Biochemist: Which surface of the target does the binder cover?

Structural biologist: A patch of strands and neighbouring loops on the PTS sugar transporter subunit IIA from Lactobacillus crispatus. The binder is a helical miniprotein of 93 residues. All structures and binding outcomes here come from computation, not measurement.

Biochemist: The target sequence is FLRLSTLFDGKLIYLLKDKLTKEKVLDLMIDDLEKYHYVESDFRDNVYKREDLYSTAIGGGIAIPHPIKYAATQSKVSFARLNEPIKWDDKNMINVIKLRN

The starting binder is EDQVEILAEIMRQIFRVYKKNPGKYREFLEEALDDIIEAVEEMPPNEVTDELREAVRKMLEALENGEEIPDELIDEFIELFIRFMEKVQEDDS

Predicted starting complex, target first:
Amino acid sequence: FLRLSTLFDGKLIYLLKDKLTKEKVLDLMIDDLEKYHYVESDFRDNVYKREDLYSTAIGGGIAIPHPIKYAATQSKVSFARLNEPIKWDDKNMINVIKLRN
Amino acid sequence: EDQVEILAEIMRQIFRVYKKNPGKYREFLEEALDDIIEAVEEMPPNEVTDELREAVRKMLEALENGEEIPDELIDEFIELFIRFMEKVQEDDS
Repeated sequence: FLRLSTLFDGKLIYLLKDKLTKEKVLDLMIDDLEKYHYVESDFRDNVYKREDLYSTAIGGGIAIPHPIKYAATQSKVSFARLNEPIKWDDKNMINVIKLRN
Repeated sequence: EDQVEILAEIMRQIFRVYKKNPGKYREFLEEALDDIIEAVEEMPPNEVTDELREAVRKMLEALENGEEIPDELIDEFIELFIRFMEKVQEDDS
């Protein structure tokens, strides 16, 4: 029987303990969205296109990456907390990431 | 589980960041609260979803009016959100 879809999914909530990079964190979070079929094949490119225009860091250790064009048929939000803050742009170190499809 | 605790700590950071500079983060917080309403509407109504919706409504009203969100309301919201996420995880097995 069909299972009801929800915006929040425990499989998309991460505590990342290792020292990483912006791209490694984005790729691992996006890889899971693809694995679970929550996004289309152009999602990764659209997230990186948006980030290239202007950093999605909002201050306070928080970044909110998202695609330049929303197209998902199934809305999901992913959350990551990083034990080792990472450089997101020239001004921002990030330890919390909220990724929307 | 660990995922709920991780998310609760993320929410606590978001509110701490907001409280330090409400004008800067008002729209971000409004969007995050709107996302929670969307998630509540995806589930059949129950006591937890009803209480969570009311807590979010109070916070959104305070944001719209430029009013401070009381710490007690933030604590209540986080507790309700944790209970909501536990219920979501039970249904996602």

Each candidate is compared with the parent sequence, the best so far. What does A39L+E42D do?

Structural biologist: It is predicted to be harmless, with no real gain, so the parent sequence stays. In helix 2, position 39 gives up its packing on target F8, while D42 gains a salt bridge to target K76. These may offset each other.

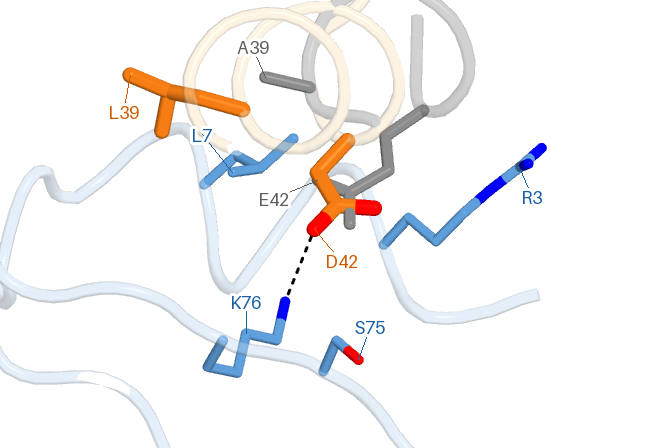
A39L+E42D near target L7 and K76, with the old binder overlaid on the new pose, old side chains gray, new ones orange and target residues blue. The close-ups each come from a single predicted structure, whose polar contacts are dashed; only those that persist from model to model count as bonds in the text.

Biochemist: And L7V+I14D+D92M+S93W?

Structural biologist: The modelled interface deteriorates sharply, and no reliable pose emerges. Binder L7 normally lies against target I13 and F79. Valine may be too short, or D14 may bring charge too near target I62, but the causes are inseparable.

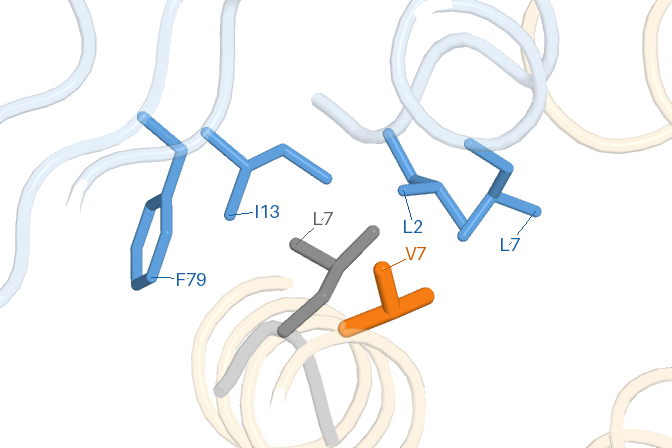
L7V with target I13 and F79.

Biochemist: What about Q13Y+E38V?

Structural biologist: This candidate is expected to be a stronger binder and becomes the parent sequence. In helix 1, Y13 keeps glutamine's hydrogen bonds to target N95 and the G60 backbone, and its ring adds packing on target I62. V38 makes no lasting contact, so tyrosine is the likelier contributor.

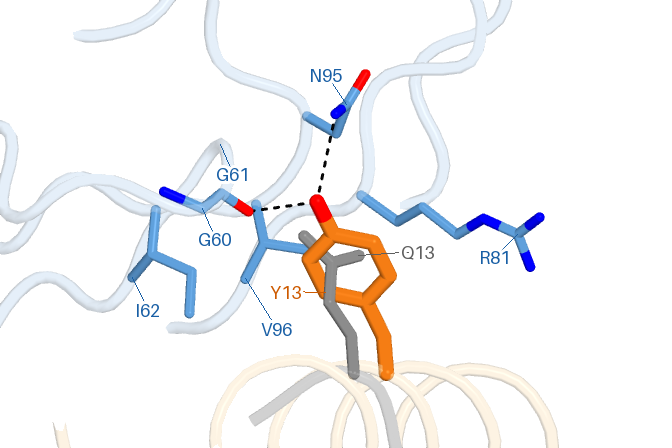
Q13Y with target G60, I62, N95 and V96.

Biochemist: How does F28W+E42F fare?

Structural biologist: The modelled interaction gets much weaker. The larger ring at 28 keeps target I58 and I64 but loses I62 and K98. F42 drops glutamate's hydrogen bonds to the backbone of target T6 and L7, and binder D35 loses its salt bridge to target K98.

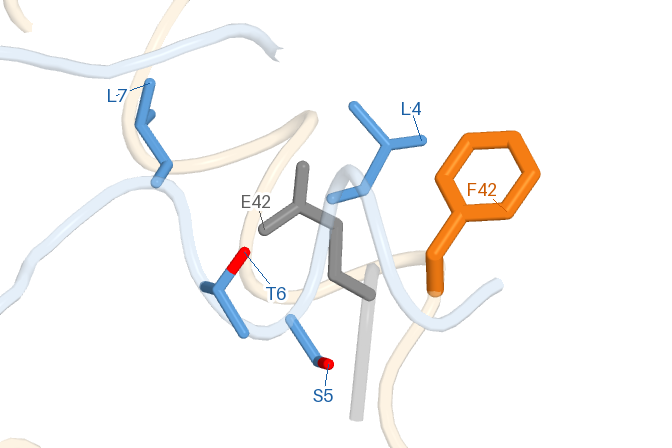
E42F with target L4, S5, T6 and L7.

Biochemist: What happens with Q3M+L7I?

Structural biologist: It is predicted to weaken binding. Methionine cannot reproduce glutamine's hydrogen bond to the target's I13 backbone. Isoleucine, branched close to the main chain, still touches target I13 but misses F79.

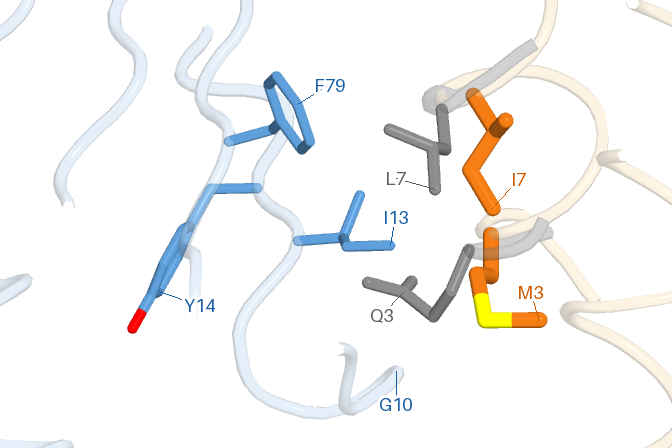
Q3M+L7I with target G10, I13 and F79.

Biochemist: And Y13F+V88R?

Structural biologist: The pair is predicted to be harmful. F13 still rests on target I62 and V96, but without the hydroxyl it loses the hydrogen bonds to G60 and N95. R88, in helix 4, gains one to the target's F8 backbone, apparently without compensating.

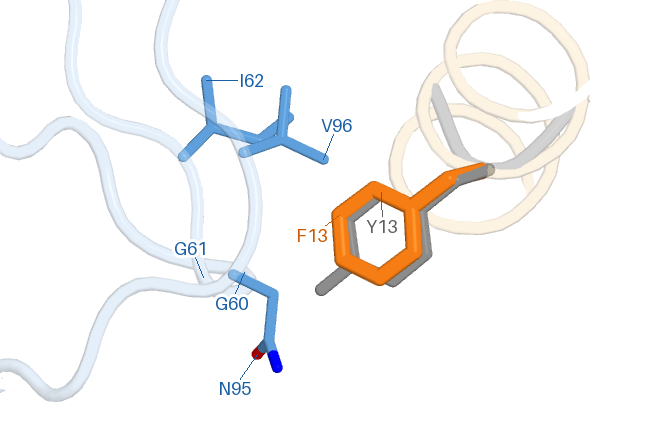
Y13F with target G60, I62, N95 and V96.

Biochemist: Where does L7M+E9W lead?

Structural biologist: The modelled interface improves, and both mutations join the parent sequence. Flexible M7 retains target I13 and F79. W9 trades a salt bridge with target R81 for packing against it, plausibly because a broad aromatic ring suits arginine's flat, charged end.

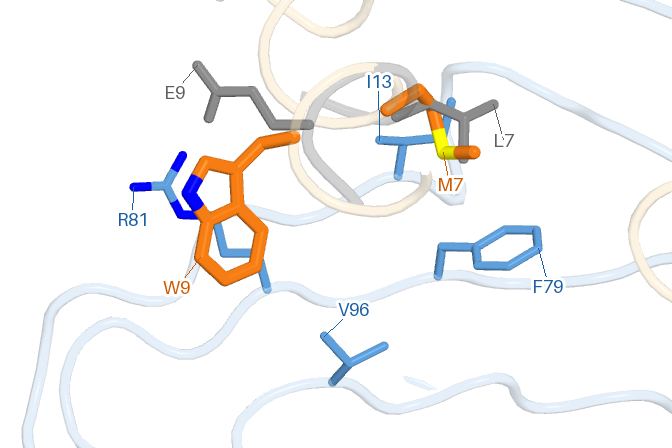
L7M+E9W with target I13, F79 and R81.

Biochemist: What about I6Y+V88M?

Structural biologist: Predicted binding is essentially unchanged, so neither is kept. Y6 covers the same target strand residues as isoleucine, I13, Y14 and L15, while position 88 moves from target L2 and L4 to T6.

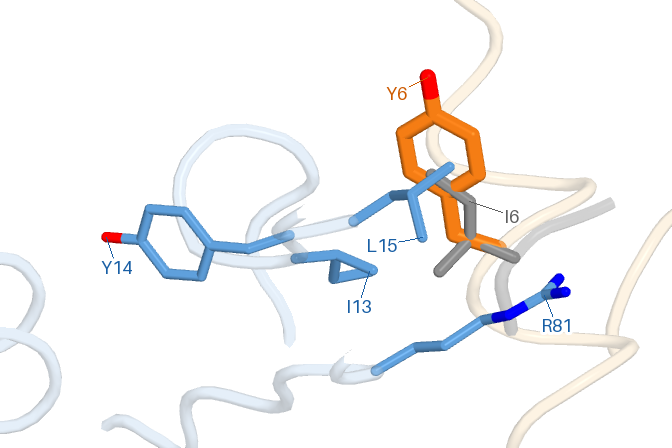
I6Y with target I13, Y14 and L15.

Biochemist: And V17S+Y25V?

Structural biologist: Expect a weaker binder. S17 gains a hydrogen bond to the target's G60 backbone but loses valine's packing on I62. V25 only grazes the loop where tyrosine covered target I58 and G59 and made backbone hydrogen bonds.

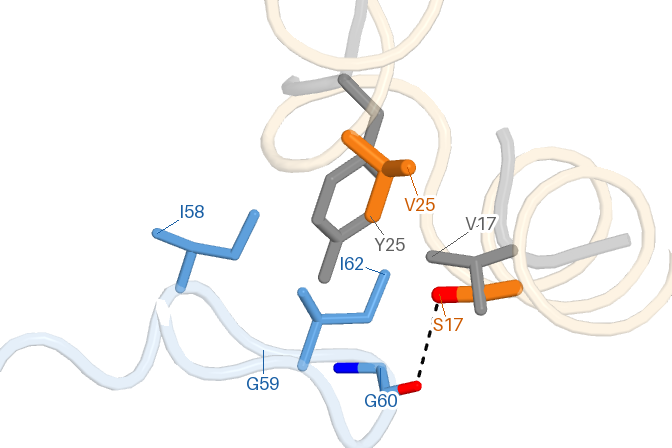
V17S+Y25V with target I58, G59, G60 and I62.

Biochemist: What does I6V+E61S do?

Structural biologist: The modelled interaction holds about level, and the parent sequence stands. V6 loses target Y14 but keeps I13 and L15, while position 61, in helix 3, stays off the interface. Position 6 seems tolerant of size.

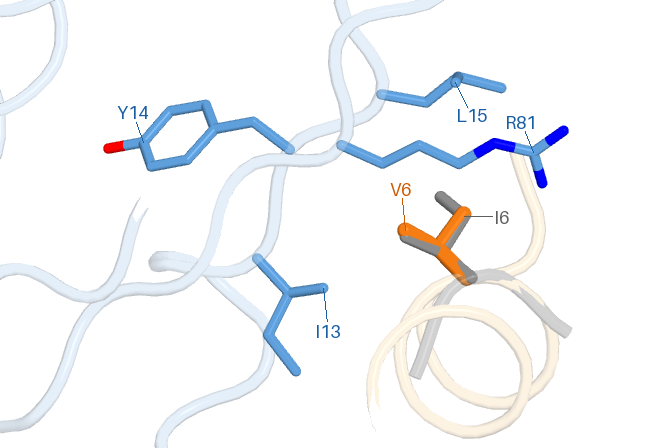
I6V with target I13, Y14 and L15.

Biochemist: How about M7F+I10V?

Structural biologist: This candidate is expected to be a weaker binder. F7 extends its contacts to target L4 and F8, but the shorter V10 keeps only F79 and loses R81. Extra contacts at one position need not improve the whole.

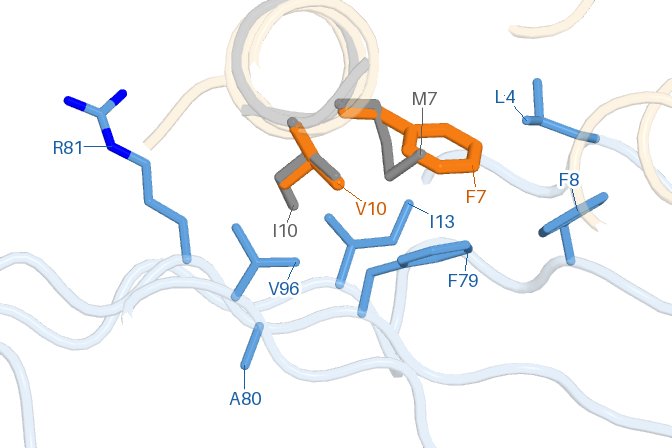
M7F+I10V with target F8, I13, F79 and R81.

Biochemist: And V4M+Y25R+A39T+E42K?

Structural biologist: The modelled interface deteriorates, and the binder shifts. R25 and K42 lose the hydrogen bonds their predecessors made, T39 moves from target F8 to the chain's first residues, and M4 merely brushes the target. Binder F28 also slips off target I62 and I64.

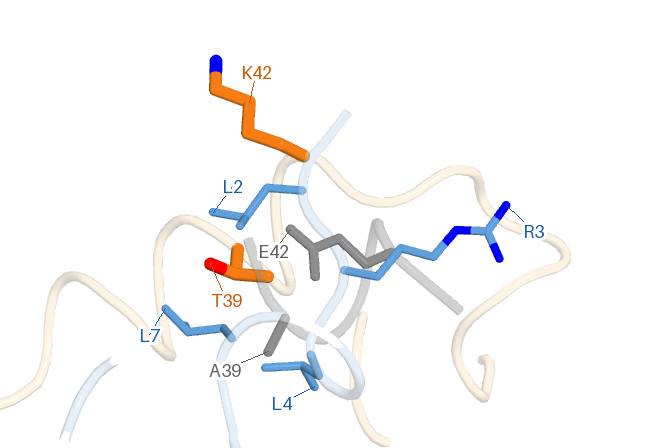
A39T+E42K near target L2, R3 and L4, with the old binder overlaid on the new pose.

Biochemist: What comes of W9E+V17R+K24Y+D35E?

Structural biologist: It is predicted to weaken binding greatly. E9 loses tryptophan's contact with target R81, and R17 leaves target I62. E35 keeps salt bridges to target K98 and R100 but stops packing on L7 and F8. New hydrogen bonds from R17 and Y24 to the target backbone seem unable to replace that packing.

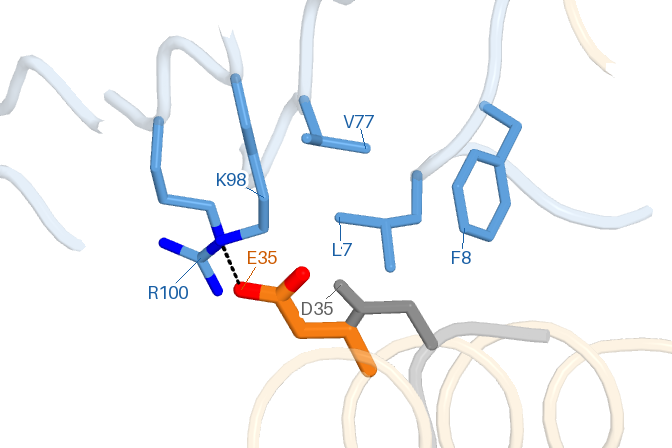
D35E with target L7, F8, K98 and R100.

Biochemist: And I10Y+V17F+V88D+D92W?

Structural biologist: The modelled interaction gets far weaker, with no trustworthy placement of the binder. Large rings replace compact side chains facing target F79 and I62, so crowding is possible, though the helix 4 mutations could also matter.

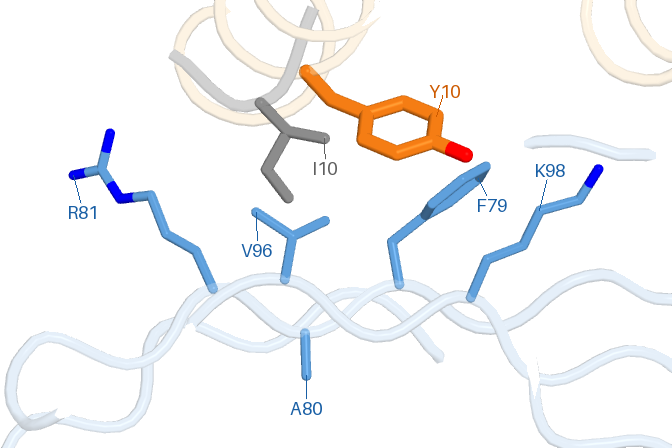
I10Y with target F79, R81 and V96.

Biochemist: What about V4I+I10F+E31Q+A32G?

Structural biologist: These are predicted to be very harmful. F10 adds target A80 and V96 to its contacts, which does not explain the decline. Neutral Q31 loses the salt bridge to target K98, however, and glycine may destabilize helix 2. Position 4 contributes little contact either way.

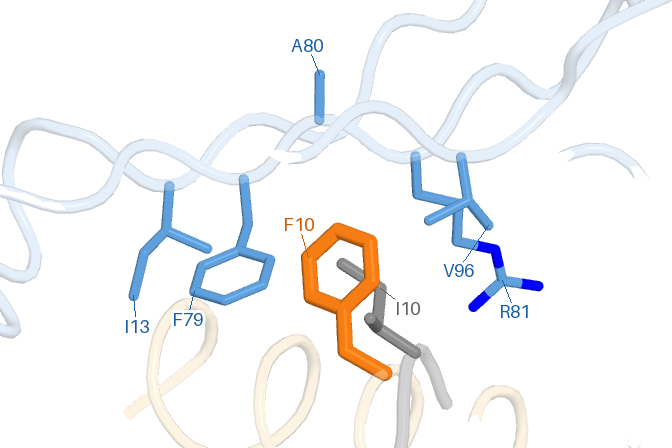
I10F with target F79, A80, R81 and V96.

Biochemist: And Y25H+A32V+A39S+M43N?

Structural biologist: This is predicted to strengthen binding, and all four are kept. V32 packs on target K98, which alanine hardly reached. H25 still covers target I58 and G59 without tyrosine's hydrogen bonds, suggesting that the ring matters more. S39 loosens its contact with target F8, and N43 stays off the interface. V32 is a plausible contributor, but no candidate isolates it.

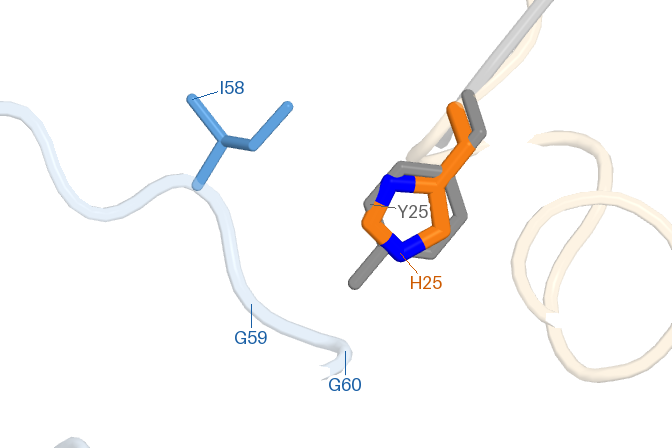
Y25H with target I58, G59 and G60.

Biochemist: Which design is best overall?

Structural biologist: That one, carrying L7M+E9W+Q13Y+Y25H+A32V+E38V+A39S+M43N. It is expected to be a far stronger binder than the start, with a confidently modelled interface.

Its sequence is EDQVEIMAWIMRYIFRVYKKNPGKHREFLEEVLDDIIVSVEENPPNEVTDELREAVRKMLEALENGEEIPDELIDEFIELFIRFMEKVQEDDS

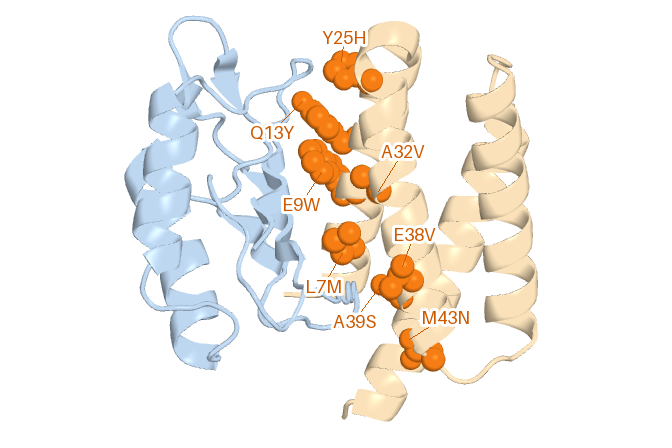
The whole final complex, with the target pale blue, the binder pale orange and side chains that differ from the start as orange spheres.

Biochemist: So what does this target want from a binder?

Structural biologist: The predictions favor hydrophobic packing from helices 1 and 2, supported by specific polar contacts, although grouped mutations make each preference tentative. On helix 1, they favor methionine at 7 reaching target I13 and F79, tryptophan at 9 against R81, and isoleucine at 10 on F79 and R81. Tyrosine at 13 supplies both a ring and hydrogen bonds to the target's G60 and N95, while valine at 17 covers I62. Position 6 accepts varied hydrophobic side chains.

On helix 2, they favor a ring at 25 over target I58 and G59, and phenylalanine at 28 against I58, I62 and I64. Acids at 31 and 35 and valine at 32 surround target K98.

They disfavor valine, isoleucine or phenylalanine at 7, resizing 10, removing the hydroxyl at 13, and polar or bulky residues at 17. Losing the ring at 25, enlarging 28, neutralizing 31 and giving up the acid at 42 also accompany weaker predicted binding.